Target, acyl carrier protein from Tistrella: MTTTETWQRAISDWIVENYRRRHGGDPGPVDLDTDIIESRILDSLSIMNFVAFLEELVEREIDIAKIDIENMRTIRRIRDGVLGEVA

Starting nanobody (VHH), numbered sequentially along the chain: QVQLVESGGGLVQAGGSLRLSCAASGLTFPTLYTGWFRQAPGKEREFVAAIGGGGDIHYADSVKGRFTISRDNSKNTQYLQMNSLKPEDTAVYYCAALTLDTTRGNSLRLYWGQGTQVTVSS

Computed backbone of the complex, before any changes:
């Protein structure tokens, strides 16, 4: 499993578990292209916790230019844009 | 430019109290949330408490009823009052601020303080 595949799974698992903690139920299907902001799967407070989780996951500070709402709408955008890395 | 500076940590007996402070400087954009996270050795950083720009307050379940977050806008300082402390509260406590930079497409920025050690002995 590649590093990006590992991160993708960790992100998906965190989002689902965070939703369960916040709302007590399942968020429904969350795939790579699900808009997790518009769907309100991540509410405003969850965004703060999520960014903290992402920095822990990659063990570094994330470039502030890569942390905006548009880059966080889908797991695909987070994986490829926010967390993008040199292999 | 942006600095968050924690203070008030220390060693305390179980059942005791501590008050943490976080002084902010250099914040130029609206703050969506300010709050506290903590990290115990060998564990992931976890959410403790946050207060939103509109005054909404949130706590982790593990601290509800024992911790109180507050803010003094005239001093650009937030506080975490920690009562009924338990050994499992032992951690480095980090102040955090989430801001919205409206000049660059509504970019979120997360700032962290250096952390302050809280140690609760039994």
């Amino acid at each position: 499993m590649t590093t990006t595949e590992t991160w993708q799974r960790a992100i998906s698992d965190w989002i689902v578990e965070n939703y369960r903690r916040r709302h007590g139920g399942d968020p429904g299907p969350v795939d790579l292209d699900t808009d997790i902001i518009e769907s309100r799967i991540l509410d405003s407070l969850s965004i703060m916790n999520f960014v903290a989780f992402l920095e822990e996951l990659v063990e570094r500070e994330i470039d502030i230019a890569k942390i905006d709402i548009e880059n966080m709408r889908t797991i695909r955008r987070i994986r490829d844009g926010v967390l993008g890395e040199v292999a | 430019q942006v600095q968050l500076v924690e203070s008030g940590g220390g060693l305390v007996q179980a059942g005791g109290s501590l008050r943490l402070s976080c002084a902010a400087s250099g914040l130029t954009f609206p703050t969506l949330y300010t709050g506290w996270f903590r990290q115990a050795p060998g564990k992931e950083r976890e959410f403790v408490a946050a207060i939103g720009g509109g005054g909404d307050i949130h706590y982790a379940d593990s601290v509800k009823g024992r911790f109180t977050i507050s803010r003094d806008n005239s001093k650009n300082t937030q506080y975490l009052q920690m009562n009924s402390l338990k050994p499992e509260d032992t951690a480095v406590y980090y102040c955090a601020a989430l801001t919205l930079d409206t000049t660059r497409g509504n970019s979120l920025r997360l700032y962290w303080g250096q952390g302050t050690q809280v140690t609760v002995s039994s």

The site is a largely helical face of the target, with Leu45, Met48, Val51 and Ala52 forming a hydrophobic patch. The nanobody starts with Tyr33, Phe37, Phe47, His58, Leu98 and Leu110 against this patch. Its Leu108 pairs backbone to backbone with target Ile67 on a neighbouring strand, and its Trp112 hydrogen-bonds to target Glu55.

All structures and effects on binding here come from computational prediction, and none has been measured. Each step makes replacements in the parent sequence, meaning the best design so far.

## Step 1

Y33I, G35V, H58W and A96N together are predicted to diminish binding. In the parent, binder Tyr33 lies against target Ser44, Leu45 and Met48, His58 rests on Leu45, and Gly35 and Ala96 graze Met48. The variant has no reliable pose. Losing the tyrosine ring or crowding Met48 could be responsible, but the effects cannot be separated.

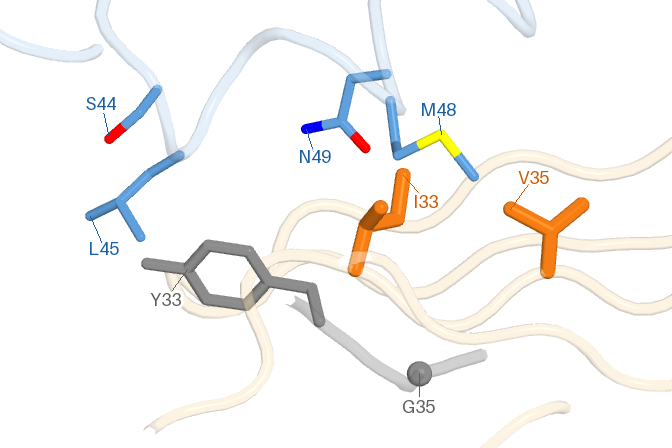
Y33I and G35V near Ser44, Leu45, Met48 and Asn49, with old side chains gray, new ones orange and target residues blue. Throughout, dashed lines are the polar contacts of just the one model drawn; some don't hold up in repeat predictions, and the text doesn't count them.

## Step 2

Y33D alone comes out behind in the prediction, and the nanobody cannot be placed with confidence. This CDR1 position covers target Leu45 and Met48. Aspartate probably fits poorly because it removes the ring and brings a charge, which is costly to bury, up to a nonpolar surface.

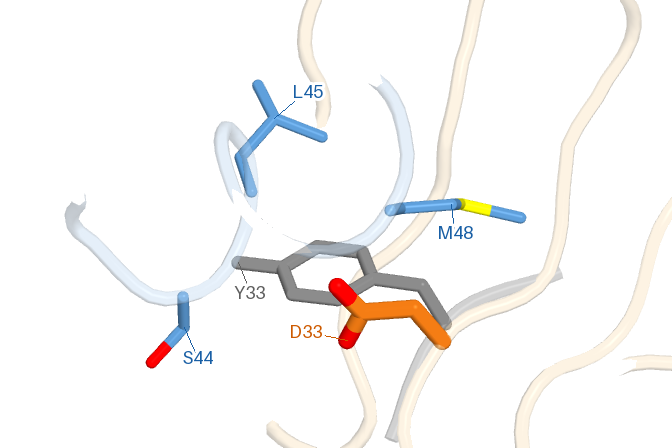
Y33D laid onto the parent's pose, beside target Ser44, Leu45 and Met48.

## Step 3

The CDR3 replacements A97R, L98F, L108P and R109E are predicted to diminish binding, and no dependable pose emerges. In the parent, binder Ala97 skims target Met48, Leu98 packs against it, and Arg109 touches Ile64. Leu108 contacts target Ile69 and hydrogen-bonds to the Ile67 backbone. Proline has no backbone NH and could disrupt that pairing, though any of the replacements may contribute. The starting sequence remains the parent.

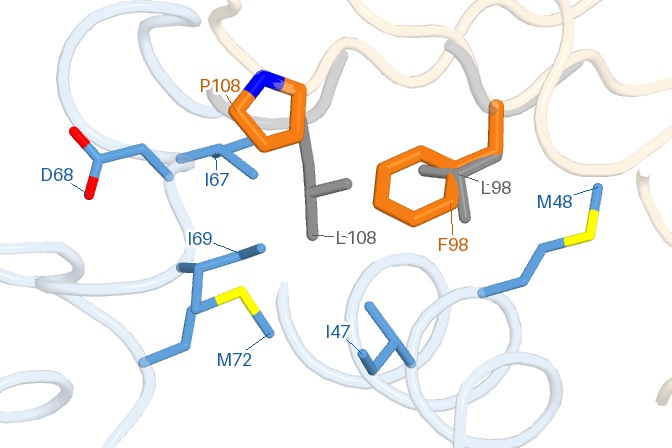
L108P and L98F laid onto the parent's pose, near target Ile47, Met48, Ile67 and Ile69.

## Step 4

H58D, S107I, R109Y and L110F together come out ahead in the prediction. In CDR2, His58 touches target Leu45, whereas Asp58 forms salt bridges with target Arg21 and Arg22. Nearby, binder Tyr59 gains a backbone hydrogen bond to Arg21, and Asp56 meets Leu45 as Phe47 leaves it.

In CDR3, Ile107 keeps the serine's contact with target Asp68, and Tyr109 lies against Lys66 instead of Ile64. Phe110 retains Met48 and Val51 and adds a backbone hydrogen bond with Ala65. The charge pairing is a plausible source of the gain, but this step does not isolate it. All four replacements carry forward.

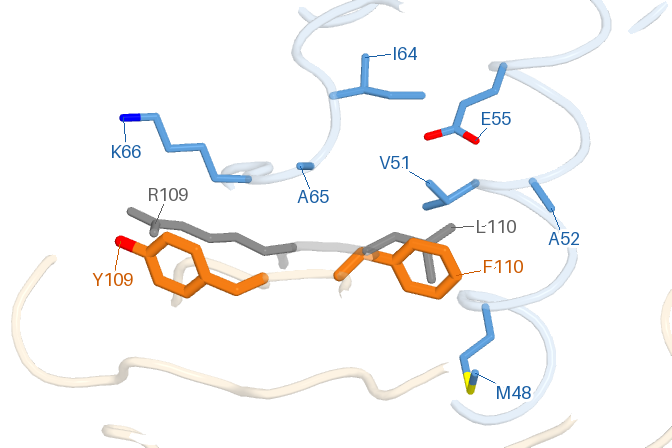
L110F and R109Y near target Met48, Val51, Ile64, Ala65 and Lys66.

## Step 5

D58A with G105K is predicted to diminish binding, leaving the pose uncertain. Alanine cannot keep the salt bridges to target Arg21 and Arg22, and lysine adds a long charged chain where binder Gly105 only brushes target Asp68. The lost carboxylate is a likely cause, although the lysine may also matter.

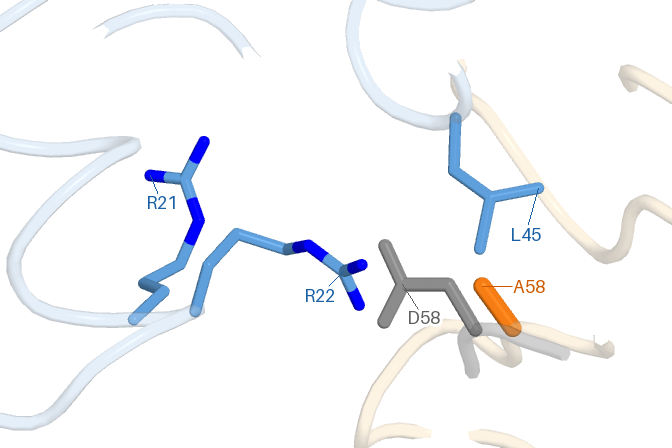
D58A beside target Arg21, Arg22 and Leu45.

## Step 6

A97W leaves predicted binding essentially unchanged and is not kept. Despite its size, tryptophan makes only the same glancing contact with target Met48 as alanine, which suggests that this side chain points away from the interface.

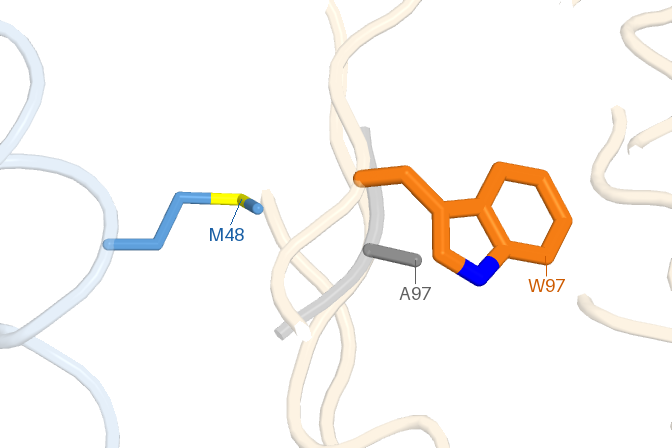
A97W near target Met48.

## Step 7

Y33H is predicted to boost binding and joins the parent sequence. In the current parent, Tyr33 hydrogen-bonds to target Ser44 and packs against Ser44, Leu45 and Met48. His33 keeps that bond and adds one to the Ser44 backbone, while giving up Met48 in this model. Binder Ala50 also reaches Leu45. A compact polar ring seems to suit this edge of the patch, offering hydrogen bonds along with a flat packing surface that aspartate lacks.

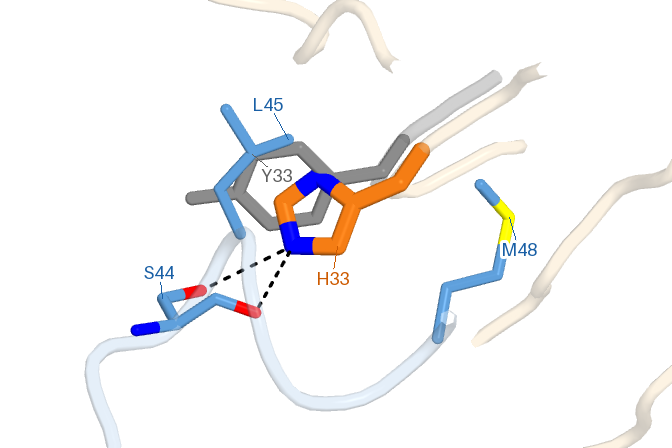
Y33H beside target Ser44, Leu45 and Met48.

## Step 8

D58K comes out far behind in the prediction, with no trustworthy pose. Binder Asp58 pairs with target Arg21 and Arg22 and here also touches Leu45. Lysine reverses the charge, presumably turning attraction to the arginines into repulsion.

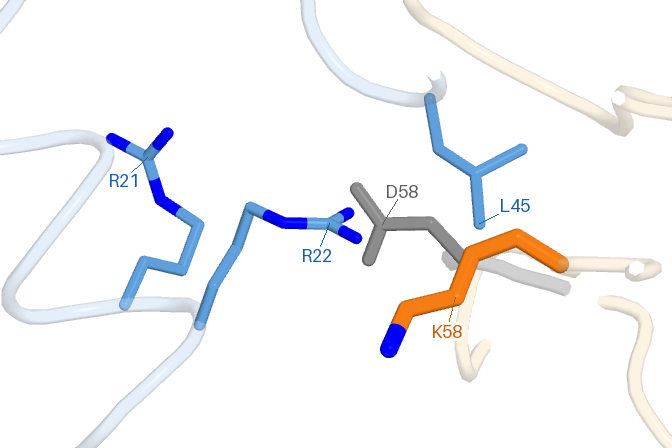
D58K beside target Arg21, Arg22 and Leu45.

## Step 9

With T34M, the design comes out ahead in the prediction, and the replacement is retained. Threonine and methionine at this CDR1 position both have only marginal contact with target Met48, so the contacts do not explain the gain. An effect on the nanobody's internal packing is possible.

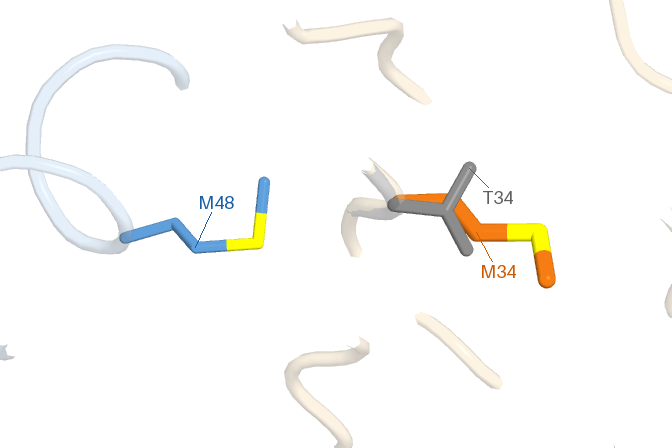
T34M near target Met48.

## Step 10

D58G is predicted to diminish binding sharply. Gly58 merely grazes target Leu45, and the salt bridges to Arg21 and Arg22 disappear. So do binder Tyr59's backbone bond to Arg21, Ala50's contact with Leu45 and Phe110's contact with Glu55, while Ala96 gains Met48. The aspartate appears to help seat the surrounding CDR2 residues as well as supplying charge.

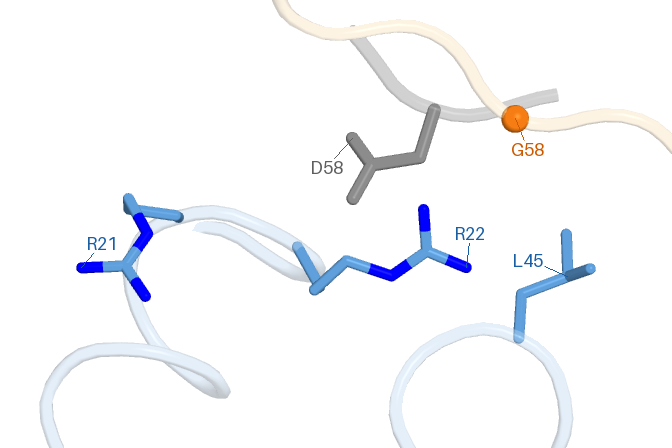
D58G beside target Arg21, Arg22 and Leu45.

## Step 11

D58W also falls far behind in the prediction, and the complex has no settled arrangement. Tryptophan can in principle stack against arginine or leucine, but here its bulk apparently cannot make up for the salt bridges to target Arg21 and Arg22.

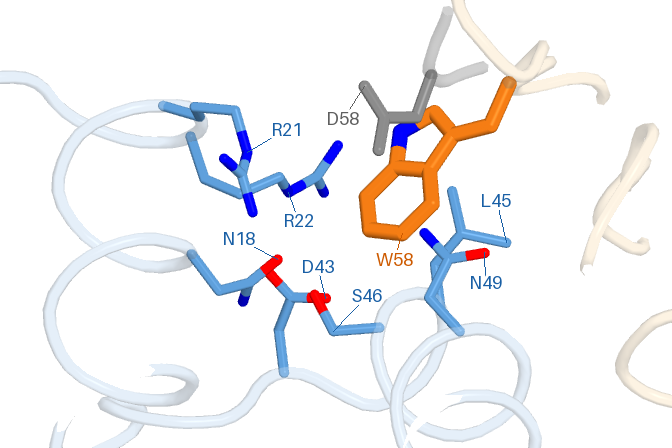
D58W among target residues including Asn18, Arg21, Arg22 and Leu45.

## Step 12

T31V and F110L together are predicted to boost binding, and both carry forward. Binder position 31 has no persistent target contact as either residue. Leu110, restoring the starting residue, keeps target Met48, Val51 and Ala52 but loses phenylalanine's contact with Glu55 and backbone bond with Ala65. Binder Phe47 now packs against target Arg21.

Leucine may fit the hydrophobic patch more comfortably, or valine may act indirectly. Either way, the result hints that L110F was not what drove step 4.

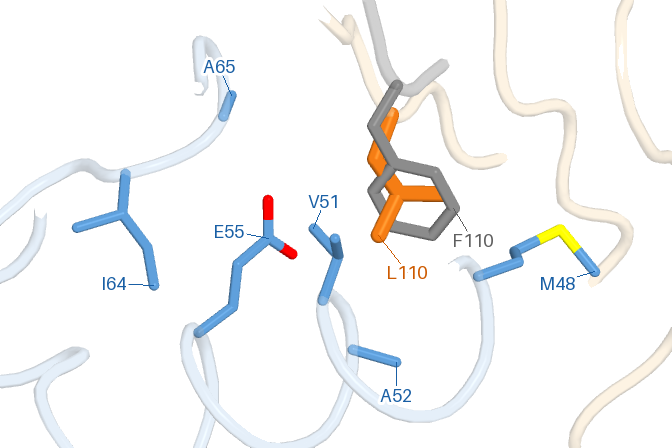
F110L near target Met48, Val51, Ala52, Glu55 and Ala65.

## Step 13

L98V comes out behind in the prediction. Binder Leu98 reaches both Ile47 and Met48 of the target, while the shorter valine reaches only Met48. Elsewhere, His33 loses the Met48 contact it has in this parent, Phe47 loses Arg21, and Leu110 loses Ala52. Binder Phe37 gains Met48 and Arg45 forms a salt bridge with target Glu55, without making up the difference. Leucine's extra reach seems to matter.

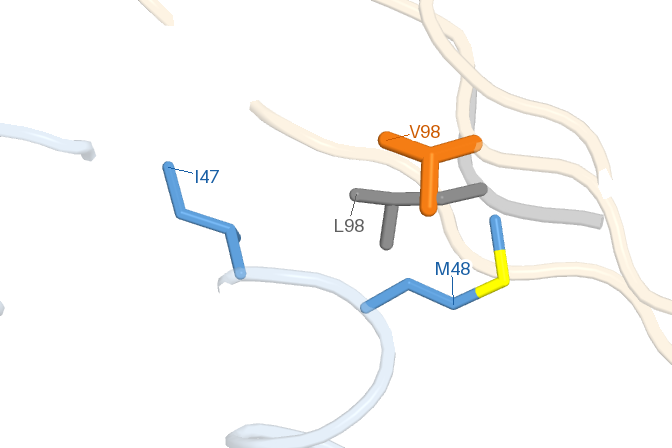
L98V beside target Ile47 and Met48.

## Step 14

Combining A50W, D56N, Y59I and I107V is predicted to diminish binding greatly, and yields no credible pose. In the parent, binder Ala50 and Asp56 flank target Leu45, Tyr59 makes its backbone bond to Arg21, and Ile107 lies against Lys66 and Asp68. Tryptophan in alanine's small space could collide with Leu45, but it is not tested alone.

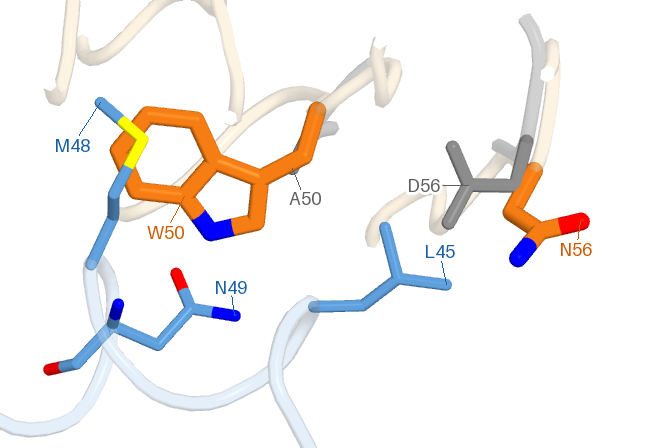
A50W and D56N near target Leu45, Met48 and Asn49.

## Step 15

G35E lands far behind in the prediction, with no well-defined placement on the target. Binder Gly35 sits just within reach of target Met48. Any side chain here may be cramped, and glutamate would also bury a charge near the hydrophobic patch. Crowding would be consistent with step 1, which includes valine at this position.

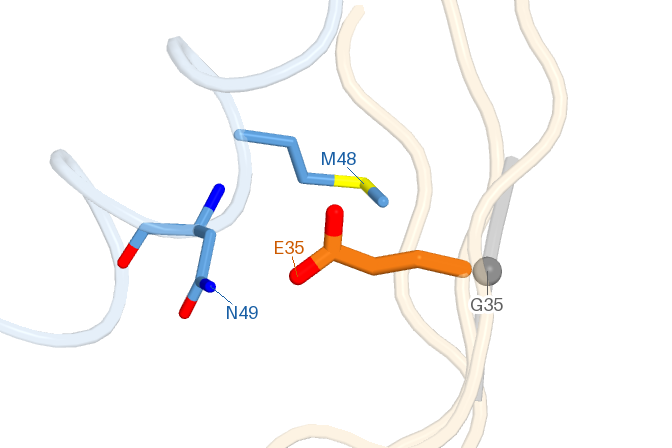
G35E laid onto the parent's pose, beside target Met48 and Asn49.

## Step 16

M34F with I57L makes no clear difference to predicted binding, so the parent sequence stands. Binder position 34 still only skims target Met48, and position 57 remains at the fringe of Arg22 and Leu45. Both swaps preserve hydrophobic character at positions with little direct contact.

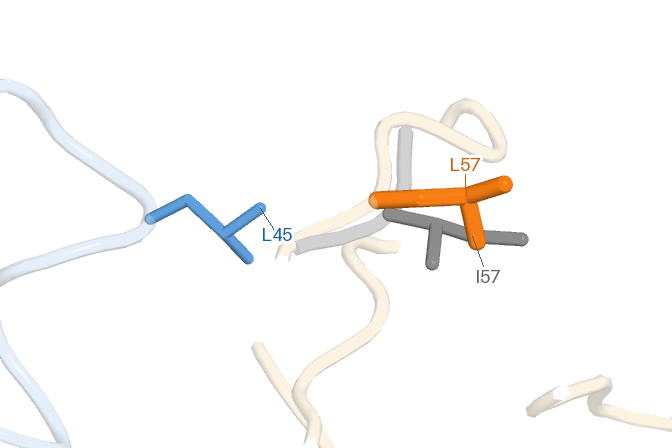
I57L near target Leu45.

## Step 17

D58T is predicted to diminish binding by a wide margin. Thr58 hydrogen-bonds to target Arg22 and still touches Leu45, but cannot form aspartate's salt bridges. Binder His33 also loses a hydrogen bond to Ser44, Phe47 leaves Arg21, and Ala50 leaves Leu45. A neutral hydrogen bond appears to be a poor substitute for negative charge here.

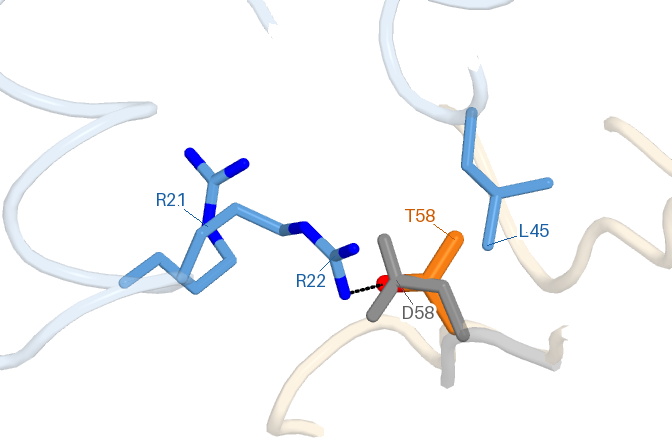
D58T beside target Arg21, Arg22 and Leu45.

## The final design

The best design overall is the one from step 12, carrying T31V, Y33H, T34M, H58D, S107I and R109Y. It comes out far ahead of the start in the prediction, with moderate confidence in the modelled interface.

Final sequence: QVQLVESGGGLVQAGGSLRLSCAASGLTFPVLHMGWFRQAPGKEREFVAAIGGGGDIDYADSVKGRFTISRDNSKNTQYLQMNSLKPEDTAVYYCAALTLDTTRGNILYLYWGQGTQVTVSS

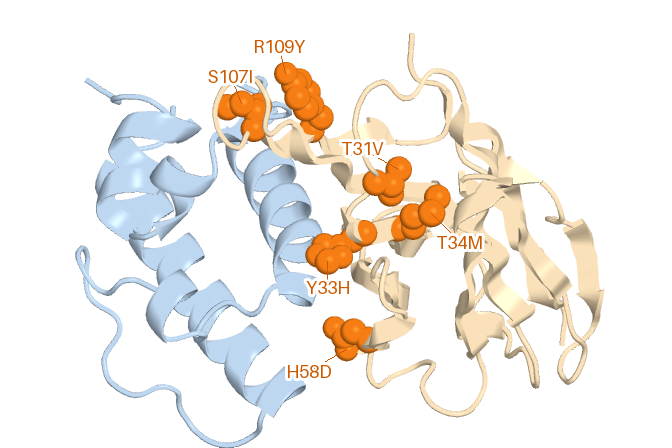
The final complex, with the target pale blue, the binder pale orange and side chains that differ from the start as orange spheres.

## What this target wants from a binder

The predictions most clearly favor a negative charge at binder position 58, facing target Arg21 and Arg22. Glycine, threonine, tryptophan and lysine each fall far behind aspartate. At position 33 they favor a ring that can hydrogen-bond to target Ser44 while covering Leu45, with histidine ahead of tyrosine.

Over target Ile47, Met48, Val51 and Ala52, the predictions favor nonpolar side chains: leucine at binder position 98 and, less certainly, leucine over phenylalanine at 110. Framework residues Phe37, Phe47 and Trp112 complete this face, though none is varied. In CDR3, binder Asn106 and Leu108 pair with the backbones of target Ile69 and Ile67, while Ile107 and Tyr109 pack against Lys66. Methionine at binder position 34 is favored over threonine for reasons the contacts leave open.

The predictions argue against acidic residues at binder positions 33 and 35, and against shortening Leu98. Proline at 108 and bulk at 50 also look unfavorable, although that evidence comes only from combined replacements.